Mutating an antibody Fv against a UPF0033 domain-containing protein

The target is a UPF0033 domain-containing protein from Gammaproteobacteria.

Target sequence: MTVEFSVDVELDATRLRCPMPLLKLKQQLNRMSVGQCIRVRATDKGSVRDFAAFLGQVGHRMLEQAEISDEFVFIIQKES

Starting Fv, with VH and VL each numbered sequentially: VH: EVQLQQSGTVLARPGASVKMSCEASGYTFKNFNIHWVKQRPGQGLEWIGAINVHRGKTSYIQKFKGKAKLTAVTSTTSVYMELSSLTNEDSAVYYCTLQTYLGILRYWGQGTLVTVSA VL: EIVLTQSPVTLSVTPGDSVSLSCRASRDVRYYLHWFQQTSHESPRLLIKYIKTLESGIPSRFSGSGSGTDFTLSINSVETEDFGMYFCQQSNSVPLTFGGGTKLEIK

Predicted complex (target, then binder):
């Protein structure tokens, strides 16, 4: 589909195993401004649990997640 | 939470135009699309088109080109659809729906009923 | 324009039955196939996105499967609140299109 949004940051965390996807997400979020959105692609299903737990602790918002073509895709918004 | 509030029921005569609204609230997205969907009584869902609220770019299915006009007011996060040259075939409920970042029509307005009669 | 054909048009069942609803696309839509539910006088509600991903708040008795051009929505043990219309929708190509719908009704 050609009616997709762009995000502020793209993160390819595919082919990485726990805890590497979460570490990379933390690094990117630290470099982002409040309100910016990041699109994360991962293949390790442990990322679903890890991201949910982390975001709940620090208060960033999971806007959307889905499994698409054997990838787990996340849209996360940095919150203050 | 994200909410889409649509304008109220419209009673119109054949040949007239109607302009209806869809106001988005409860989100912090800076770039989003609003889509419009028609549903005649007892019938299915028919995609009309979409508008990017912040950039004004529109897309329509061929049947509605020249019939529907989508506009947006970024300051109020409102989208409008104008239907021209109304006929009985335009009598329907019109939904607005917000496209998420992954392209999903997740949030829907309550619908606007348009009734066209002489 | 991609045409989505749903079958059956109407499916009459008793609560507790398990059912499958079919959606066939005229061209490959890859993973961009979604399912909506609509009860009388209400807006469509997203059930399943990207073939098989359940939307938040949707009961686990709903599931989706398929690939390419053939897709299925399954309901395991239909409950009384499940009766209504079901539409598939593709977002692979503009214009977006919906299937004609399947009416799930009480026998």
């Amino acid at each position: 589909m050609t009616v997709e949004f762009s995000v502020d940051v793209e993160l390819d965390a595919t082919r990485l195993r726990c805890p590497m996807p979460l570490l990379k997400l933390k690094q990117q979020l630290n470099r982002m401004s409040v309100g910016q959105c990041i699109r994360v692609r991962a293949t390790d299903k442990g990322s679903v649990r890890d991201f949910a737990a982390f975001l709940g602790q620090v208060g960033h918002r999971m806007l959307e997640q889905a499994e698409i073509s054997d990838e787990f895709v996340f849209i996360i918004q940095k919150e203050s | 939470e994200v909410q889409l509030q649509q304008s109220g029921t419209v009673l119109a005569r054949p040949g007239a135009s109607v302009k209806m609204s869809c106001e988005a609230s409860g989100y912090t997205f800076k770039n989003f699309n609003i889509h419009w969907v028609k549903q005649r009584p007892g019938q299915g869902l028919e995609w009309i088109g979409a508008i990017n609220v912040h950039r004004g770019k529109t897309s329509y299915i061929q049947k509605f080109k020249g019939k529907a006009k989508l506009t947006a007011v970024t300051s109020t996060t409102s989208v409008y659809m104008e239907l021209s040259s109304l006929t009985n075939e335009d009598s329907a409920v019109y939904y607005c729906t917000l496209q998420t970042y992954l392209g999903i029509l997740r949030y829907w307005g309550q619908g606007t009923l348009v009734t066209v009669s002489a | 324009e991609i045409v989505l054909t749903q079958s059956p048009v109407t499916l009459s069942v008793t609560p507790g039955d398990s059912v499958s609803l079919s959606c066939r696309a005229s061209r490959d839509v890859r993973y961009y196939l979604h399912w909506f539910q609509q009860t009388s006088h209400e807006s469509p509600r997203l059930l399943i996105k990207y073939i098989k991903t359940l939307e938040s708040g949707i009961p686990s008795r709903f599931s989706g499967s398929g690939s390419g051009t053939d897709f299925t929505l399954s309901i395991n043990s239909v409950e009384t609140e499940d009766f209504g219309m079901y539409f598939c929708q593709q977002s692979n190509s503009v214009p977006l299109t919906f299937g004609g719908g399947t009416k799930l009704e009480i026998k």

All structures and binding outcomes here are computed predictions, with no measured affinities behind them.

1. The first design puts glutamine in place of VH Asn31 and arginine in place of VH Tyr101. Both original residues touch target Phe5; the tyrosine also lies against target Val7, Cys37 and Ile75, and its backbone hydrogen-bonds to Glu64. Predicted affinity falls. No reliable binding geometry emerges, though a charged arginine plausibly suits this nonpolar patch badly. The starting Fv remains the template, the best design so far, on which the next is built.

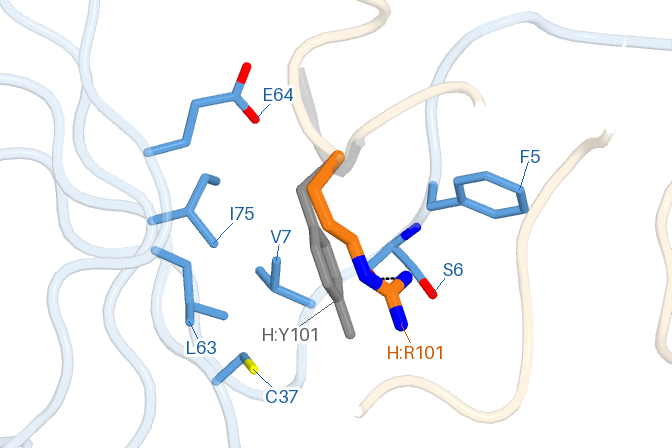
Arginine in place of VH Tyr101 near target Phe5, Val7, Cys37 and Ile75, with the old side chain gray, the new orange and target residues blue. Throughout, dashed lines are the polar contacts of just the one model drawn; a bond that most other predictions lack is treated as absent in the text.

2. Asparagine goes in place of VL Ser91, which grazes target Met1, and leucine in place of VL Val94, which grazes target Thr2 and Val3. Predicted affinity is essentially unchanged, and the template stays. The leucine rests on target Met1, but VH Tyr101 and Arg106 lose their packing with target Cys37 and Glu64, respectively, perhaps cancelling the gain.

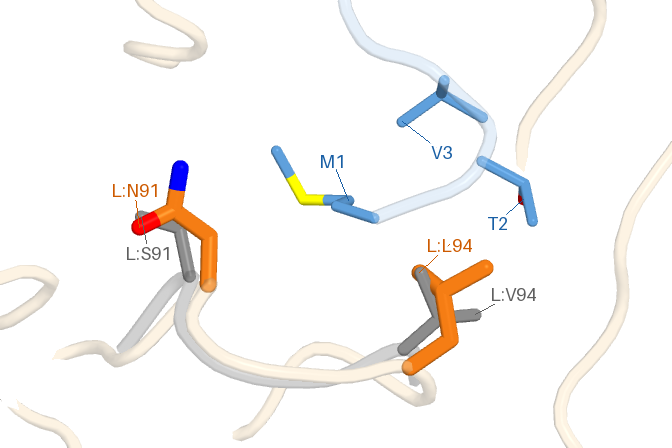
VL Asn91 and Leu94 beside target Met1, Thr2 and Val3.

3. This design has asparagine in place of VL Thr53, lysine in place of VL Asn92 and glutamate in place of VL Ser93. The threonine touches target Ala66 and hydrogen-bonds to the Glu67 backbone; VL Asn92 shares a backbone hydrogen bond with target Met1, which the serine only brushes. The modelled interface improves, and all three mutations enter the template. VL Asn53 keeps the threonine's contacts and adds packing against target Glu67. That may explain the gain, since the other new residues make no lasting contact, but its effect is not isolated.

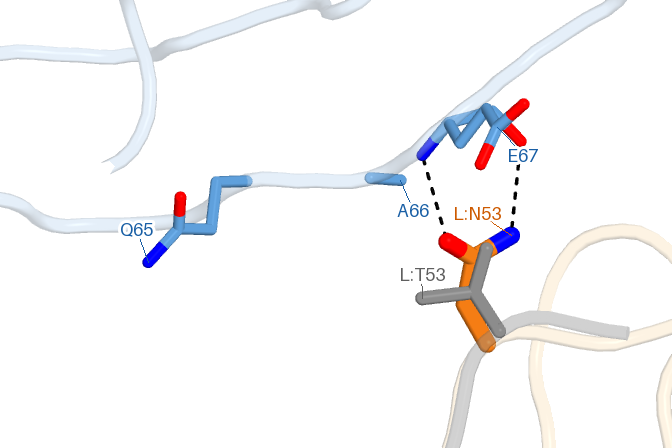
Asparagine in place of VL Thr53, beside target Gln65, Ala66 and Glu67.

4. The VH CDR3 loop receives valine in place of Gln99, methionine in place of Thr100, valine in place of Tyr101 and isoleucine in place of Arg106. On the target, the glutamine touches Phe5, the threonine hydrogen-bonds to Glu64, the tyrosine covers the nonpolar patch and the arginine skims Leu63 and Glu64. The design is a far poorer predicted binder and is dropped. It cannot be placed with confidence, possibly because it loses both the aromatic ring and polar partners for target Glu64.

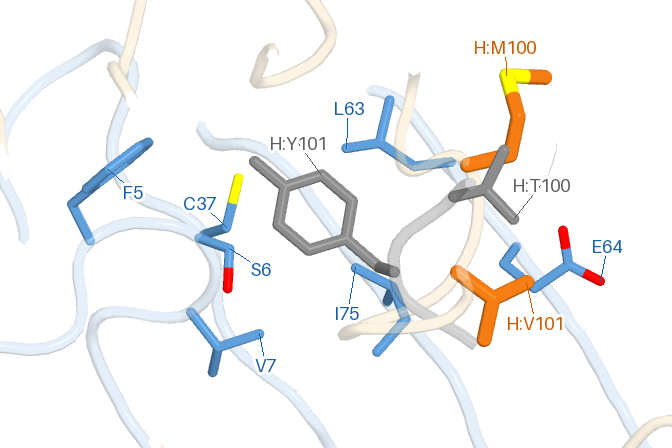
VH Met100 and Val101 with target Phe5, Cys37, Glu64 and Ile75.

5. Phenylalanine goes in place of VH Ile51, lysine in place of VL Tyr31 and histidine in place of VL Tyr50. The isoleucine has no stable contact, whereas both tyrosines touch target Ile68, and VL Tyr31 also meets target Ser69. The design scores below the template. The histidine still reaches target Ile68, but the lysine hardly does, and VL Lys52 loses its salt bridge to target Glu67. A looser hold on this edge is a likely cause.

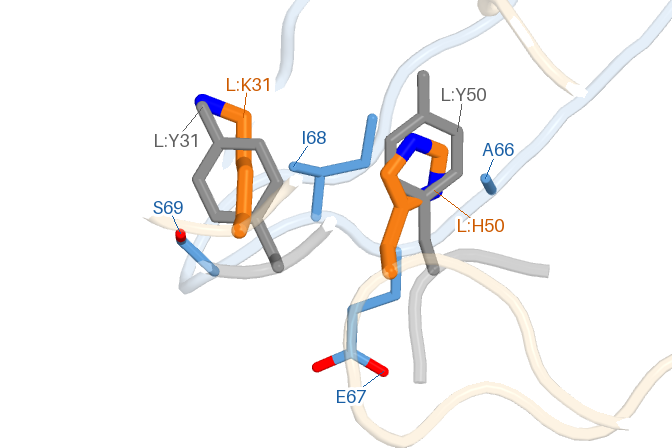
VL Lys31 and His50 near target Glu67, Ile68 and Ser69.

6. Asparagine in place of VH Thr28 and threonine in place of VH Ile104 accompany asparagine in place of VL Ser91 and leucine in place of VL Val94. In the template, VH Thr28 hydrogen-bonds to target Gln77, VH Ile104 grazes target Glu64, the valine touches target Thr2 and the serine has no lasting contact. Predicted affinity rises, and all four are kept. VH Thr104 hydrogen-bonds to target Glu64, and VH Arg106 packs there again; VL Asn91 meets target Thr2, while the other new residues make only glancing contact. The VL pair was neutral in design 2, which suggests, without proving, that the gain comes from a hydroxyl beside the carboxylate.

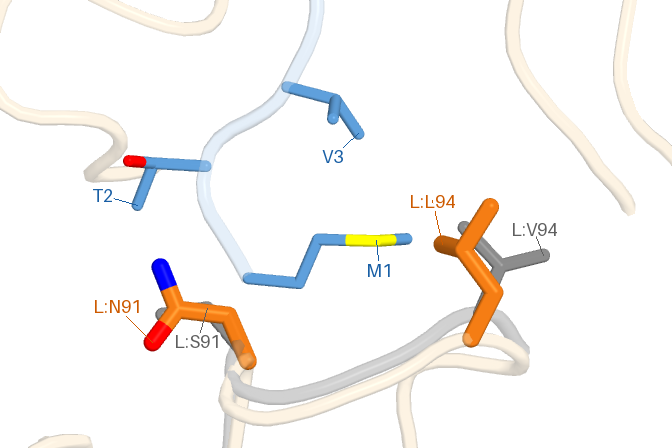
VL Asn91 and Leu94 with target Met1, Thr2 and Val3.

7. Next come leucine in place of VH Gln99, tyrosine in place of VH Leu102 and glycine in place of VL Asn53. The glutamine skims the target's N-terminal segment. VH Leu102 sits against target Glu64, Gln65 and Ile75, its backbone bonded to Glu64, and the asparagine holds target Ala66 and Glu67. Predicted affinity falls sharply, so the template stands. With no dependable pose the cause is uncertain, although tyrosine may be too large for the leucine's site.

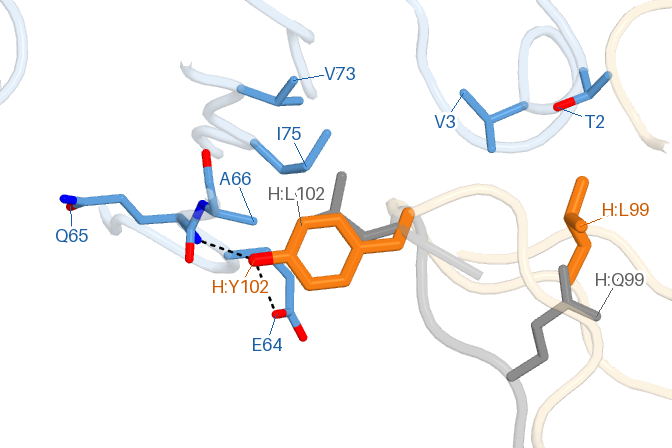
VH Leu99 and Tyr102 with target Val3, Glu64, Gln65 and Ile75.

8. Glycine goes in place of VH Tyr101, which covers target Val7, Cys37, Leu63 and Ile75, and phenylalanine in place of VL Tyr50, which touches target Ile68. This design is expected to be a weaker binder and is set aside. The phenylalanine preserves its contact, while the glycine offers only a backbone hydrogen bond to target Arg39. VH Phe29 gains packing on target Phe5 and Cys37, apparently too little to replace the missing ring.

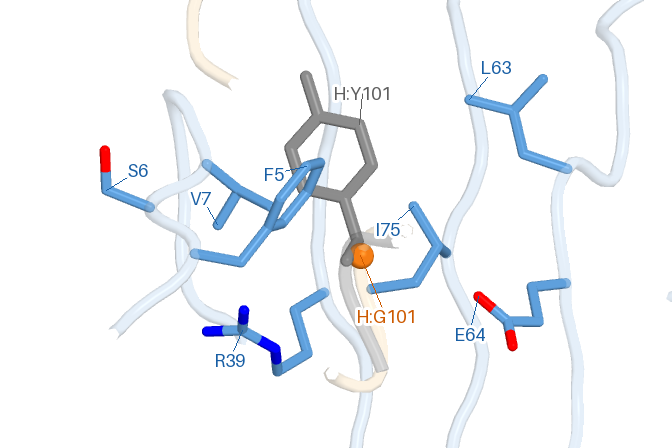
Glycine in place of VH Tyr101, near target Val7, Arg39, Leu63 and Ile75.

9. Phenylalanine is tried in place of VH Leu102, and leucine in place of VH Gly103. The original leucine contacts target Glu64, Gln65 and Ile75; the glycine just reaches target Thr2. The design scores far below the template. The phenylalanine extends to target Ala66, Ile68 and Val73, and the new leucine to Val3 and Phe5, but the pose shifts and VH Tyr101 leaves target Cys37. The added bulk seems to displace the loop.

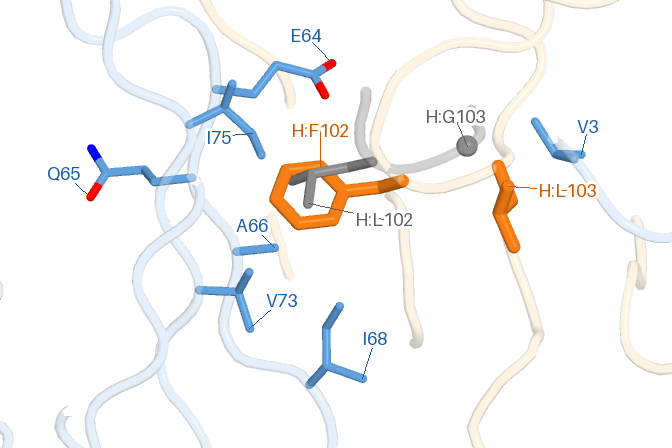
VH Phe102 and Leu103 among target Val3, Glu64, Val73 and Ile75.

10. This design carries methionine in place of VH Gln99, isoleucine in place of VL Tyr50 and methionine in place of VL Lys92. The glutamine lightly touches target Thr2, Val3 and Phe5, the tyrosine rests on target Ile68, and the lysine's backbone bonds to that of target Met1. It is a poorer predicted binder than the template. VH Met99 packs against target Val3 and Phe5, and the isoleucine retains Ile68. The bond to target Met1 disappears, however, as does tyrosine packing on target Cys37 and Ser69, and these losses may outweigh the gain.

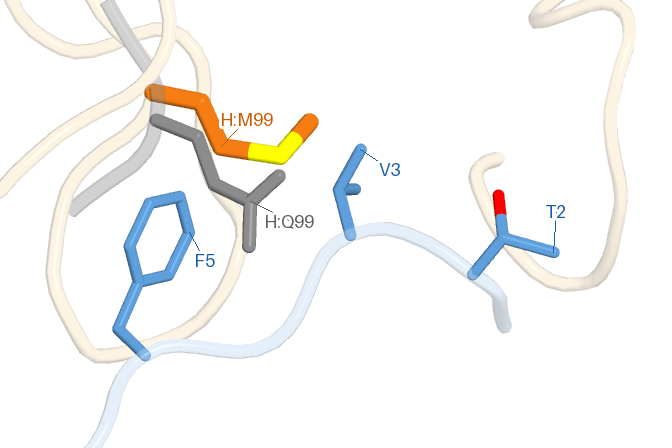
Methionine in place of VH Gln99, beside target Thr2, Val3 and Phe5.

11. Tyrosine goes in place of VH Thr100, a hydrogen-bond partner of target Glu64, and glutamate in place of VL Asn53, which contacts target Ala66 and the Glu67 backbone. The modelled interface deteriorates, and neither mutation is kept. The tyrosine touches target Glu64 without bonding to it, and the glutamate keeps the old contacts but brings a negative charge close to target Glu67. Either change could be costly on this acidic strand.

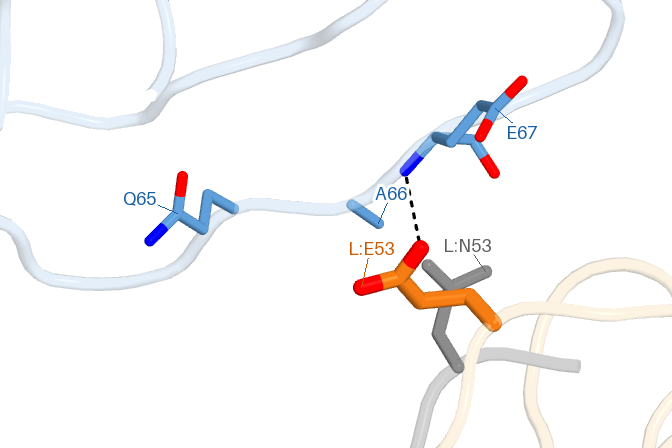
Glutamate in place of VL Asn53, beside target Gln65, Ala66 and Glu67.

12. VH takes histidine in place of Gln99, methionine in place of Tyr101 and tyrosine in place of Thr104. The old residues respectively skim the target's N-terminal segment, cover its nonpolar patch and hydrogen-bond to its Glu64. The result is expected to be a much weaker binder than the template. Methionine still reaches the patch, but the Fv shifts, and VH positions 100, 102 and 104 lose their hydrogen bonds to target Glu64, probably a large part of the cost.

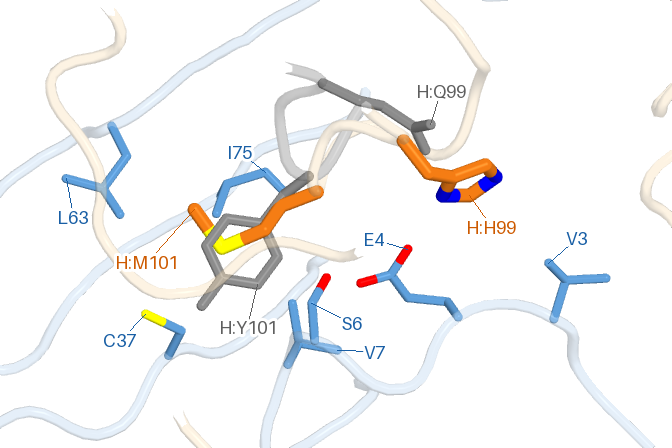
VH His99 and Met101 near target Val3, Val7, Cys37 and Ile75.

13. Isoleucine goes in place of VH Asn33, which hydrogen-bonds to the backbone of target Val3, and tyrosine in place of VL Asn91, which touches target Thr2. The design is a better predicted binder and becomes the template. The isoleucine lies against target Met1 and Phe5, and the tyrosine against Val3. VH Gln99 gains a hydrogen bond to the target Thr2 backbone, and VH Tyr101 pairs backbone to backbone with target Phe5. Together, the new side chains may settle the N-terminal segment by covering its hydrophobic residues.

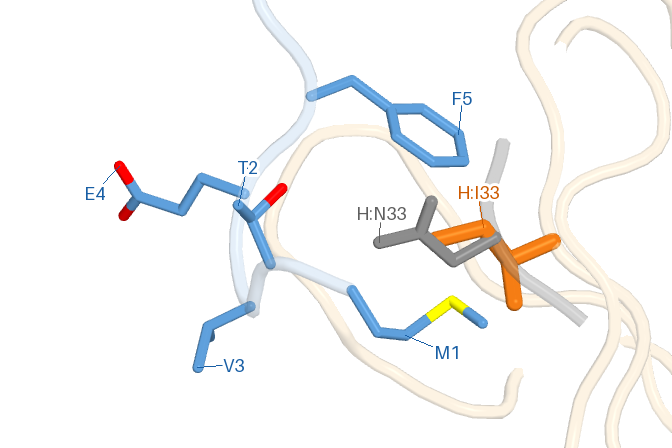
Isoleucine in place of VH Asn33, beside target Met1, Val3 and Phe5.

14. VH now receives tryptophan in place of Ser59, asparagine in place of Leu102 and tryptophan in place of Gly103. The serine brushes target Met1, the leucine packs with target Glu64, Gln65 and Ile75, and the glycine pairs its backbone with target Val3. Predicted affinity falls steeply, and the design is discarded. No trustworthy complex is obtained; lost hydrophobic packing and crowding at the glycine's position are both plausible causes.

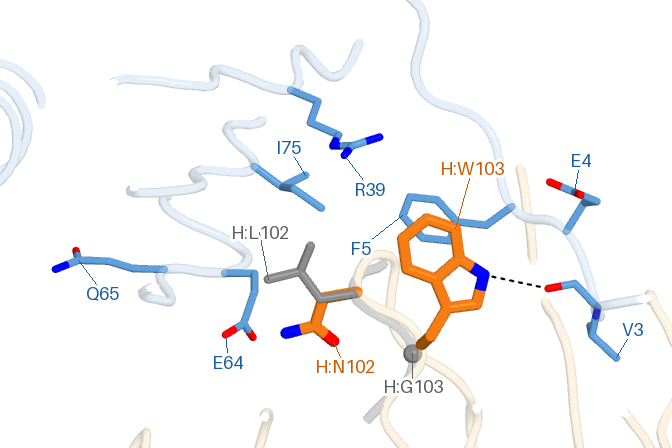
VH Asn102 and Trp103 with target Val3, Glu64, Gln65 and Ile75.

15. The mutations are tyrosine in place of VH Ala50, valine in place of VH Leu102, tryptophan in place of VL Tyr31 and lysine in place of VL Leu94. VL Leu94 rests on target Met1, which the alanine grazes; VH Leu102 meets target Glu64, Gln65 and Ile75, and VL Tyr31 target Ile68 and Ser69. The modelled interface deteriorates markedly, leaving the template unchanged. Tryptophan preserves the tyrosine's contacts, but valine misses target Gln65 and Ile75. The new tyrosine and lysine scarcely reach the target, and VH Ile33 and Asn52 let go of target Met1. Lost packing in both regions probably contributes.

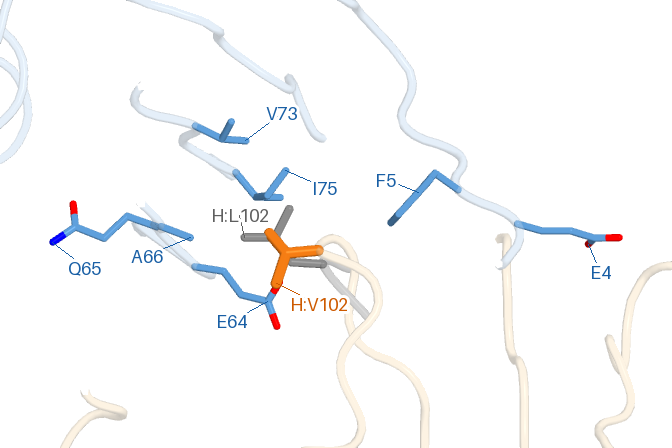
Valine in place of VH Leu102, near target Glu64, Gln65 and Ile75.

16. Phenylalanine in place of VH Leu102 is paired with leucine in place of VH Arg106. The old leucine touches target Glu64, Gln65 and Ile75; the arginine forms a salt bridge with target Glu64 and a hydrogen bond to the Leu63 backbone. The design scores far below the template. The ring adds target Ala66 and Val73, but VH Leu106 makes no stable contact, and target Glu64 also loses its bonds to VH Thr104 and VL Lys49. Stripping the carboxylate of partners is a likely cause, though the ring, also present in design 9, may contribute.

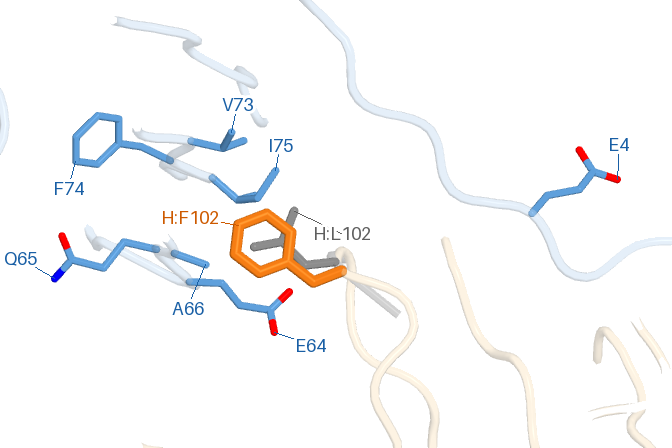
Phenylalanine in place of VH Leu102, among target Glu64, Ala66, Val73 and Ile75.

17. Histidine goes in place of VH Gln99, and leucine in place of both VH Tyr101 and VL Tyr31. The glutamine bonds to the backbone of target Thr2 and Val3, while the tyrosines cover, respectively, the nonpolar patch and target Ile68 and Ser69. This is a much poorer predicted binder than the template. Its position on the target is unresolved, so contacts cannot explain the result, but hydrophobicity alone may not substitute for the rings.

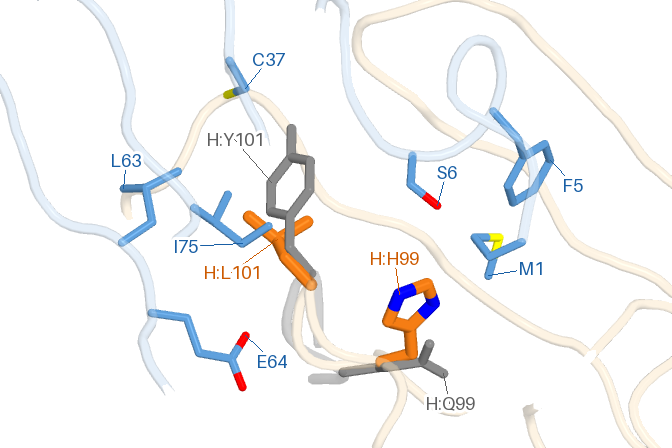
VH His99 and Leu101 with target Phe5, Cys37, Leu63 and Ile75.

18. VL takes methionine in place of Tyr32, lysine in place of Tyr50 and phenylalanine in place of Tyr91. VL Tyr50 touches target Ile68, and the other two touch target Val3. Predicted affinity falls a long way, and the template is retained. The phenylalanine keeps target Val3 and the lysine meets target Ala66 and Ile68, but the methionine loses contact. VH Gly103 also loses its bond to target Val3, and VH Arg106 its salt bridge, suggesting that these tyrosines collectively help position the VH loop.

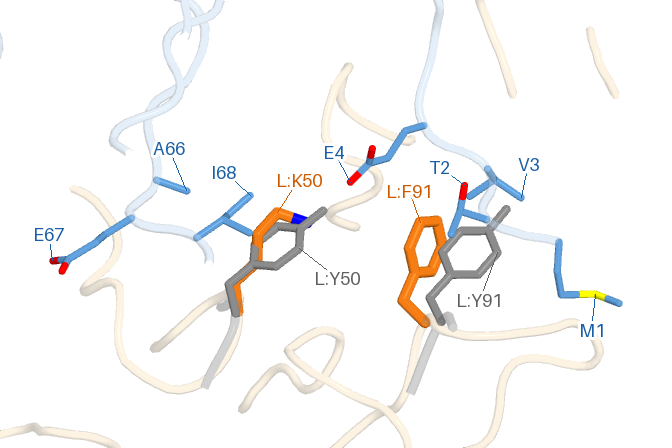
VL Lys50 and Phe91 with target Val3, Ala66 and Ile68.

Design 13 is the best overall and scores far above the starting Fv, with moderate confidence in its modelled interface. It carries the new residues Asn28, Ile33 and Thr104 in VH, and Asn53, Tyr91, Lys92, Glu93 and Leu94 in VL.

Final sequence: VH: EVQLQQSGTVLARPGASVKMSCEASGYNFKNFIIHWVKQRPGQGLEWIGAINVHRGKTSYIQKFKGKAKLTAVTSTTSVYMELSSLTNEDSAVYYCTLQTYLGTLRYWGQGTLVTVSA VL: EIVLTQSPVTLSVTPGDSVSLSCRASRDVRYYLHWFQQTSHESPRLLIKYIKNLESGIPSRFSGSGSGTDFTLSINSVETEDFGMYFCQQYKELPLTFGGGTKLEIK

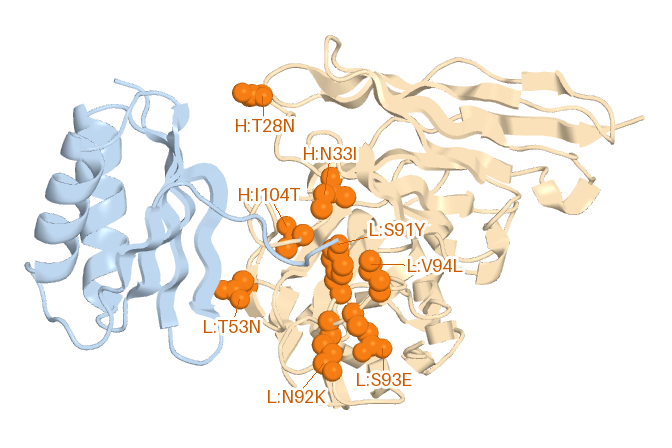
The whole final complex, with the target pale blue, the Fv pale orange and side chains that differ from the start as orange spheres.

The predictions favor an interface centered on VH CDR3, with tyrosine at VH 101 over target Phe5, Val7, Cys37, Leu63 and Ile75, leucine at VH 102, and glycine at VH 103. They also favor surrounding target Glu64 with hydroxyls from VH Thr100 and Thr104 and positive charges from VH Arg106 and VL Lys49. The target's N-terminal segment appears to suit hydrophobic or aromatic cover from VH Ile33 and VL Tyr32, Tyr91 and Leu94, with VH Gln99 bonding to its backbone. Along target Ala66 to Ser69, the favored design uses VL Tyr31 and Tyr50, a positive VL Lys52 and a neutral VL Asn53.

Because the mutations come in groups, each individual preference is an inference. Taken together, the predictions argue against replacing the contacting tyrosines, resizing VH Leu102, adding bulk at VH 103, removing partners of target Glu64 or placing an acid beside target Glu67, even when a mutation brings extra contacts.